Target: a Streptomyces cyclase

Target sequence: MRHVVLHALADGLAPAEVYRRISDFRRYPEYSDTFREVRVEPPLPDGSTVSDWTVEFRGGLMRWRERDTYAPETFSLAFEQLSGDFQSFEGSWRCEPHGGGTLVVFTAAFDLGIPSLAEILDPVAESTVRTNIARVLRGLADAEVIDERATAARG

Starting nanobody, numbered sequentially along its chain: QVQLQESGGGLVQPGGSLRLSCAASGFTFSDYAMNWVRQAPGEGREWVSSIWPPDDETYYADSVKGRFTIARDNVKNTLYLLMDSLKSDDTAVYYCARLDLKGFGFSSIKVSWGQGTQVTVSS

Structure prediction before any mutation:
Amino acid sequence: MRHVVLHALADGLAPAEVYRRISDFRRYPEYSDTFREVRVEPPLPDGSTVSDWTVEFRGGLMRWRERDTYAPETFSLAFEQLSGDFQSFEGSWRCEPHGGGTLVVFTAAFDLGIPSLAEILDPVAESTVRTNIARVLRGLADAEVIDERATAARG
Amino acid sequence: QVQLQESGGGLVQPGGSLRLSCAASGFTFSDYAMNWVRQAPGEGREWVSSIWPPDDETYYADSVKGRFTIARDNVKNTLYLLMDSLKSDDTAVYYCARLDLKGFGFSSIKVSWGQGTQVTVSS
Repeated sequence: MRHVVLHALADGLAPAEVYRRISDFRRYPEYSDTFREVRVEPPLPDGSTVSDWTVEFRGGLMRWRERDTYAPETFSLAFEQLSGDFQSFEGSWRCEPHGGGTLVVFTAAFDLGIPSLAEILDPVAESTVRTNIARVLRGLADAEVIDERATAARG
Repeated sequence: QVQLQESGGGLVQPGGSLRLSCAASGFTFSDYAMNWVRQAPGEGREWVSSIWPPDDETYYADSVKGRFTIARDNVKNTLYLLMDSLKSDDTAVYYCARLDLKGFGFSSIKVSWGQGTQVTVSS
């Protein structure tokens, strides 16, 4: 099981607007060509969606179907794999006020299901997730991934 | 057909240096992740280092960080391991390995192995 946490700052945008952009999964291929295909089914009665993802991973392709659960009152959403190429894959997005803009927190936890290759694959998979999410954040909200020291300096 | 041939192993004293080479043929070398993996007598295989396309990003096991350097020459189709500050614990057969991630999902990953080259660090 690998865990990834990213923090990013979107200056000058309110949390509701950043959340709306993050939730628009159909636009992710516009921000990085590693998102080869993203399809989102019409919302279910409870407001959740089922989406299908095809994402490049280091010359290969990962495909999965996930459930997306939205909590707009807290500017957050959660996702979990229903079926696909991971053994498990889940995570969340959360947006909160920060100065004159928005702090975005992305989390993910995944298990590739290949223990014999874990030492080789896990660091690369973590790096790939970080890179893909950073590109999305830059593209949709002009948000820059930050480290804790940079956040303290601004704060 | 994928072929991987290691060379450059030998006997060296502690603190010494070696450069291993792996000549590759039968595939587009620059498209694949390449690895060094070692096996000490009576032990399982231990991953040492990887180099990944397209940017040749490198990764190292903690036991070799700061002492070993992985590199490759995509014109000569050759993978290298530069080993410095060698210790007796580095004694092993060193294998070159190619990962093939083409296809869907992690269950389709294939590993191709070389024959190995012996590195012996005398005490």

All structures and binding outcomes here are computed predictions, not measurements.

## Mutant 1: W52F

The binder's Trp52, in CDR2, rests against target Arg58, Leu121 and Val124. Would W52F make the binder better?

Result: Probably not; predicted binding looks worse. The mutant has no reliable modelled placement, so its contacts are unknown. The smaller ring may be unable to span all three residues. The starting design remains the current lead.

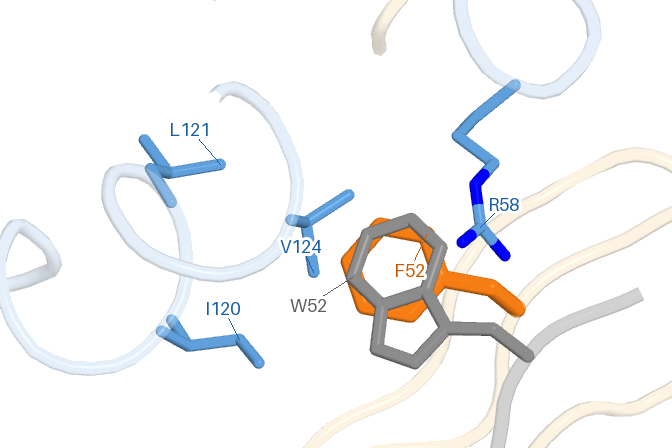
W52F with the old side chain in gray, the new in orange, and target Arg58, Ile120, Leu121 and Val124 in blue. Throughout, dashed lines are the polar contacts of just the one model drawn; the text counts only contacts that most of the models share.

## Mutant 2: G105F

In the binder's CDR3, the Gly105 backbone hydrogen-bonds to target Asp85 and the backbone of target Leu61. Is G105F worth trying?

Result: Not for binding; no change is expected, and the lead stays. Phe105 loses both bonds and only grazes those residues, while binder Asn35 gains contact with target Ile120, possibly offsetting the loss.

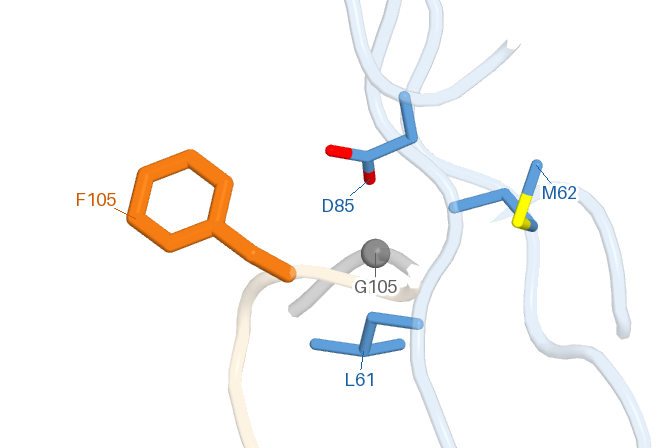
G105F beside target Leu61, Met62 and Asp85.

## Mutant 3: S107D

Binder Ser107, also in CDR3, just brushes target Ile114. Is S107D a mutation you would regret ordering?

Result: Not really; predicted binding is about the same, and the lead is unchanged. Aspartate makes equally faint contact, suggesting that its charge finds no partner here.

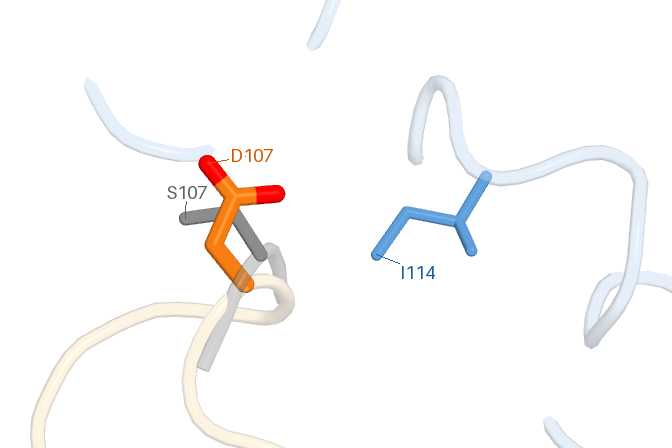
S107D near target Ile114.

## Mutant 4: F104E and V111I

In CDR3, binder Phe104 lies against target Leu61 and Arg63, while binder Val111 hardly reaches target Leu117. How would you describe the impact of F104E with V111I on binding?

Result: Positive, the prediction suggests, and this mutant becomes the current lead. Glu104 forms a salt bridge with target Arg63, though it also sits against the like-charged target Asp85, which loses its bond to binder Gly105. Ile111 remains peripheral. The charge pairing is a plausible cause, but neither mutation is tested alone.

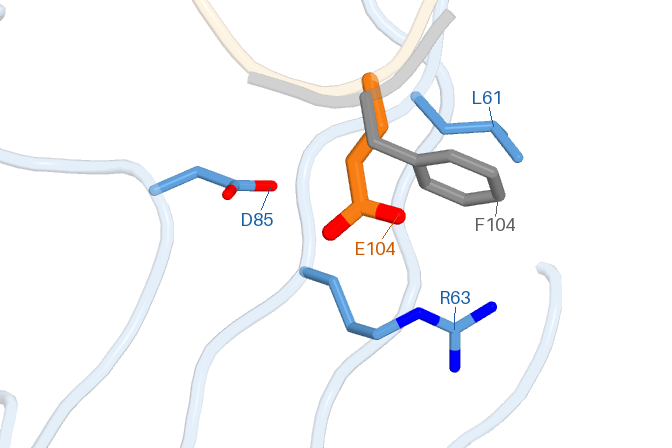
F104E with target Leu61, Arg63 and Asp85.

## Mutant 5: D100S and S107H

Binder Asp100, in CDR3, has no lasting contact with the target, and binder Ser107 skims target Ile114. Would D100S with S107H make the binder better?

Result: Probably not; modelled binding is weaker, so neither is kept. Neither new residue holds on to the target, and the contacts leave the decline largely unexplained. Asp100 might help shape the loop.

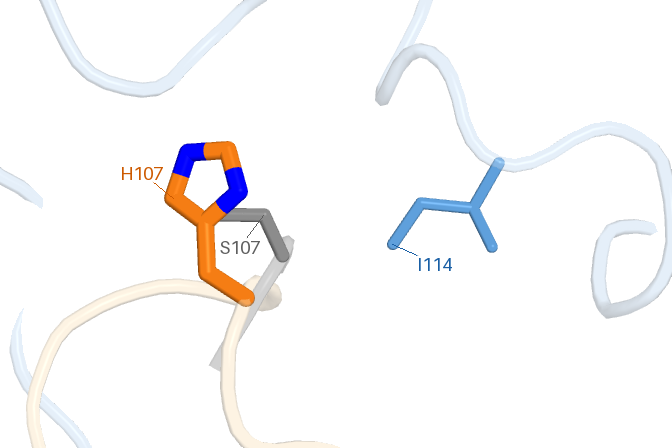
S107H with target Ile114.

## Mutant 6: G105Y

In the current lead, binder Gly105 still bonds backbone to backbone with target Leu61. Is G105Y worth making?

Result: Probably not; binding is predicted to fall sharply, and glycine stays. No dependable bound arrangement emerges. Bulk alone is a poor explanation, since phenylalanine is tolerated in the starting design. The added hydroxyl, or the lead's altered CDR3, may make the difference.

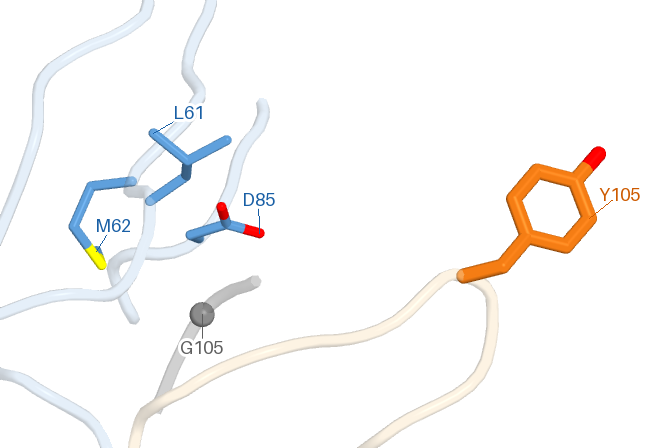
G105Y laid onto the earlier design's pose, with target Leu61, Met62 and Asp85.

## Mutant 7: I109S

The binder's Ile109, in CDR3, nestles against target Leu117 and Leu121. Would you regret ordering I109S?

Result: Probably; predicted binding gets much worse, and the lead stands. Ser109 makes no consistent contact, and the interface shifts: binder Asn35 and Trp47 meet target Leu117, while binder Tyr59 leaves target Pro123 and Val124 for Ile120. A small polar side chain likely cannot replace the hydrophobic packing against the two leucines.

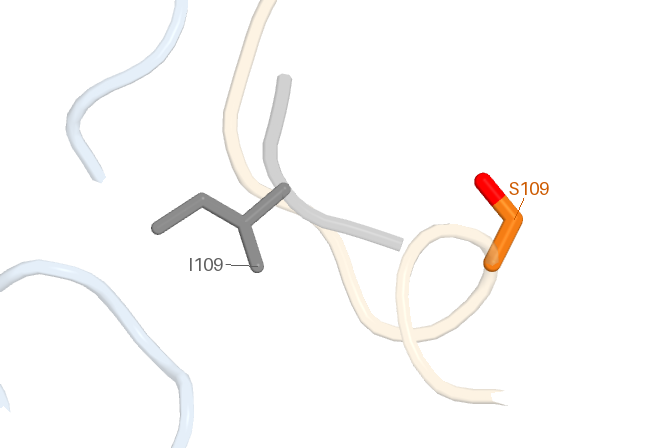
I109S, with the old binder laid onto the new pose.

## Mutant 8: P53W and E104R

In the current lead, CDR2's Pro53 lightly touches target Arg58, and binder Glu104 pairs with target Arg63 beside Asp85. What impact do P53W and E104R have on binding?

Result: Negligible, by prediction, so neither is carried forward. Trp53 leans on target Arg58 and hydrogen-bonds to it through its own backbone. Arg104 forms a salt bridge with target Asp85 but lies near the positive Arg63. Either charge at 104 thus seems to bring both attraction and repulsion, although the two mutations could mask each other.

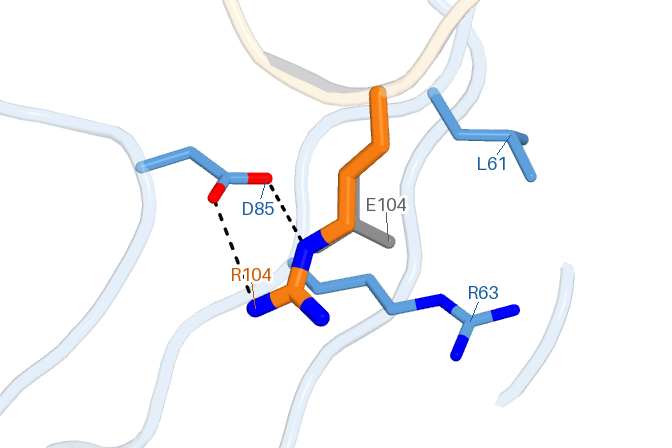
E104R with target Leu61, Arg63 and Asp85.

## Mutant 9: G103S

Binder Gly103, in CDR3, shares a backbone hydrogen bond with target Leu61. Would G103S improve the binder?

Result: Probably not; computed binding looks far worse, and the mutation is dropped. The backbone bond disappears, and neighbouring Glu104 no longer packs against target Arg63 or Asp85. Glycine probably allows a loop shape or close approach that even a small side chain disrupts.

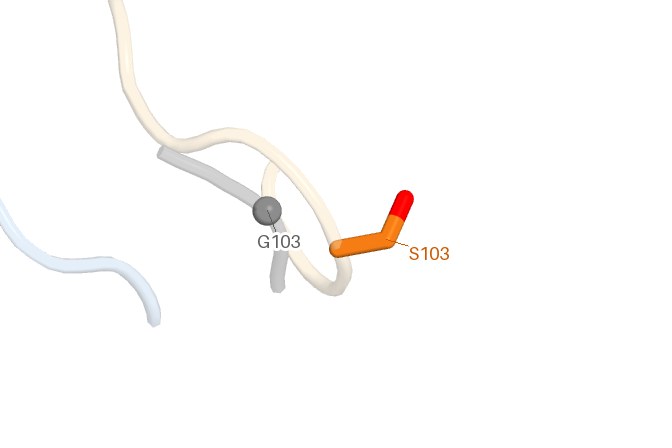
Close-up of G103S.

## Mutant 10: N35L

The binder's Asn35, in CDR1, only grazes target Ile120. Is N35L worth a try?

Result: Probably, yes. A gain in binding is predicted, making this the current lead. Leu35 packs against target Ile120, and binder Glu57 and Tyr59 gain hydrogen bonds to target Ser127. A nonpolar side chain likely suits this hydrophobic helix residue better than an amide does.

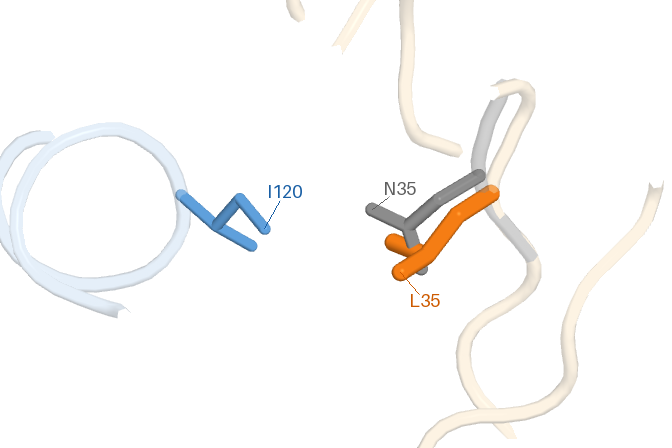
N35L beside target Ile120.

## Mutant 11: L101Q

Binder Leu101, in CDR3, sits against target Phe57. Is L101Q an order you would regret?

Result: No, it improves predicted binding and joins the current lead. Gln101 gives up Phe57 to lie along target Arg58 and hydrogen-bond to its backbone. Binder Asp55 also gains a salt bridge to that arginine. Glutamine seems to suit this target loop because it can satisfy a polar backbone group, which leucine's side chain cannot.

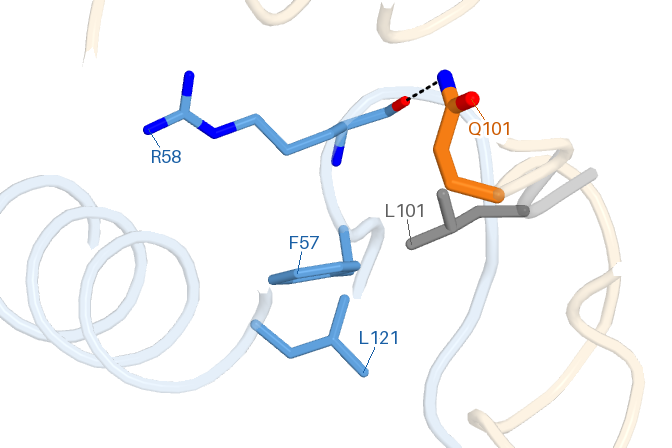
L101Q with target Phe57, Arg58 and Leu121.

## Mutant 12: S107H

Binder Ser107 still makes only glancing contact with target Ile114. How would you describe the impact of S107H alone?

Result: Most likely negligible for predicted binding, so serine stays. His107 brushes target Asp85, Leu112 and Ile114 without settling against any. This points toward D100S as the problem in mutant 5, though that mutant comes from an earlier lead.

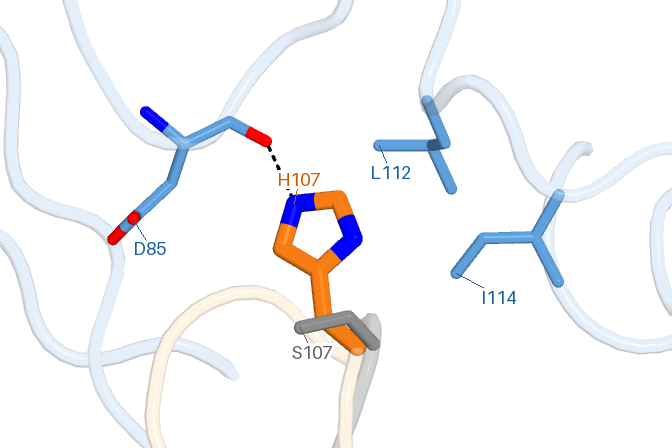
S107H with target Asp85, Leu112 and Ile114.

## Mutant 13: E57D

In CDR2, binder Glu57 forms a salt bridge with target Arg58 and a hydrogen bond with target Ser127. Would E57D make the binder better?

Result: Probably not; predicted binding looks unchanged, and the lead keeps glutamate. The shorter Asp57 retains the salt bridge but loses Ser127, and binder Asp55 loses its own bridge to Arg58. One acidic partner for that arginine may be enough.

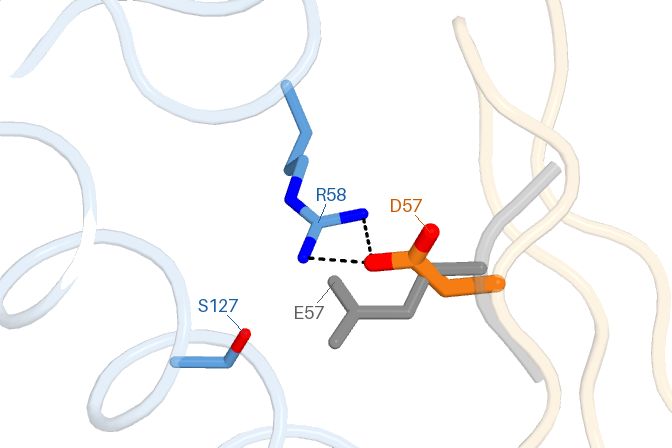
E57D with target Arg58 and Ser127.

## Mutant 14: I111L

Binder Ile111 sits at the edge of the interface, scarcely touching target Leu117. Is I111L worth making?

Result: Probably not; binding is predicted to drop steeply, so isoleucine stays. Leu111 now presses on target Leu117, and binder Leu99 on target Leu121. However, binder Gly103 and Glu57 lose their hydrogen bonds to target Leu61 and Ser127, respectively, and binder Glu104 stops packing against target Arg63. The differently branched side chain may gain local packing by pulling CDR3 out of position.

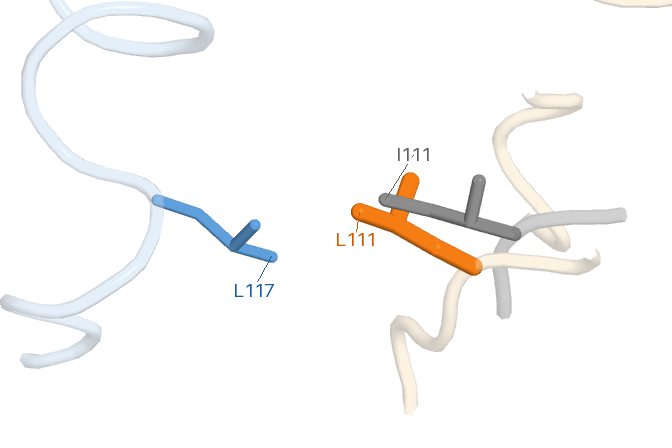
I111L beside target Leu117.

## Mutant 15: K102N and S107L

In CDR3, binder Lys102 skims target Gly59 and Gly60, and binder Ser107 skims target Ile114. Would you regret ordering K102N with S107L?

Result: Probably; binding is expected to get much worse, and both are dropped. Asn102 has no stable contact, while Leu107 lies against the charged target Asp85. Binder Glu104 loses its packing against target Arg63 and Asp85, and binder Tyr59 its hydrogen bond to target Arg58. Leucine may displace Glu104, or the loop may need Lys102; the pair cannot separate these effects.

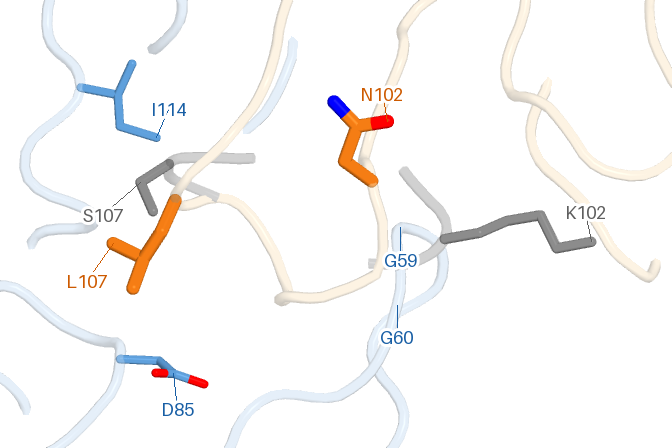
S107L and K102N with target Gly59, Gly60, Asp85 and Ile114.

## Mutant 16: Y59V and Q101S

Binder Tyr59, in CDR2, hydrogen-bonds to target Arg58 and Ser127 and covers Pro123, Val124 and Ser127 on the target's helix. Binder Gln101 lies along target Arg58 and bonds to its backbone. What impact do Y59V and Q101S have on binding?

Result: Negative, according to the prediction, so the lead holds. Val59 keeps only the contact with Pro123. Ser101 preserves the bond to Arg58 and adds a backbone bond with target Gly60, while binder Phe106 gains contact with target Phe86. Losing tyrosine's ring and hydroxyl seems the likelier cause, though it is not isolated.

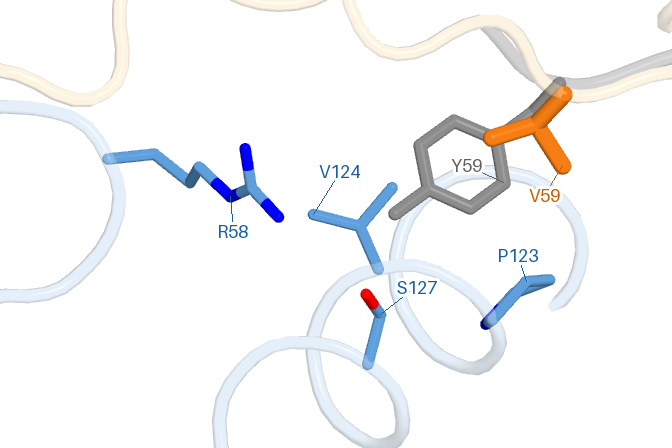
Y59V with target Arg58, Pro123, Val124 and Ser127.

## What this target wants from a binder

The best design is mutant 11, which carries N35L, L101Q, F104E and V111I. It is predicted to bind far better than the starting nanobody, and its interface is modelled with confidence.

Final sequence: QVQLQESGGGLVQPGGSLRLSCAASGFTFSDYAMLWVRQAPGEGREWVSSIWPPDDETYYADSVKGRFTIARDNVKNTLYLLMDSLKSDDTAVYYCARLDQKGEGFSSIKISWGQGTQVTVSS

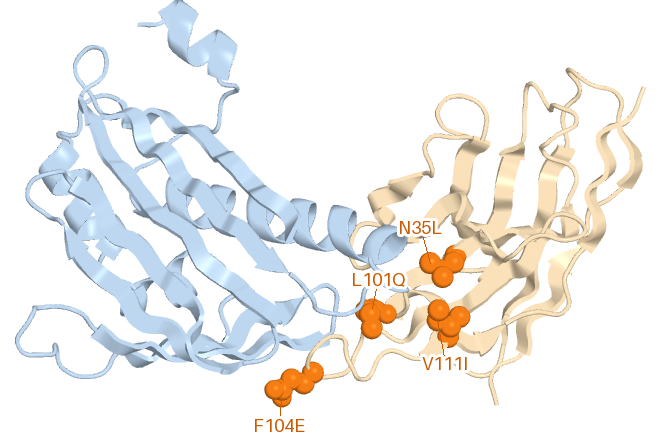
The whole final complex, with the target pale blue, the binder pale orange and the side chains that differ from the start as orange spheres.

The predictions favor hydrophobic cover for the target's stretch from Leu117 to Val124, supplied by binder Leu35, Trp47, Trp52, Tyr59 and Ile109. Binder Phe106, never varied, sits among target Phe57, Met62, Leu112, Ile114 and Leu121. Around target Arg58, they favor polar partners: glutamine at binder position 101, either acid at 57, and probably the hydroxyl of Tyr59.

Along the target's Leu61 strand, they favor backbone pairing through binder Gly103 and Gly105. A charged residue at binder position 104 appears to suit the target's Arg63 and Asp85, while no substitution tried at binder position 107 brings a predicted gain.

In the binder, the predictions argue against shrinking Trp52 or Ile109, adding a side chain at 103, or placing tyrosine at 105 or leucine at 111. Changes to Tyr59, Asp100 and Lys102, and leucine at 107, also deserve caution, though that evidence comes only from paired mutations.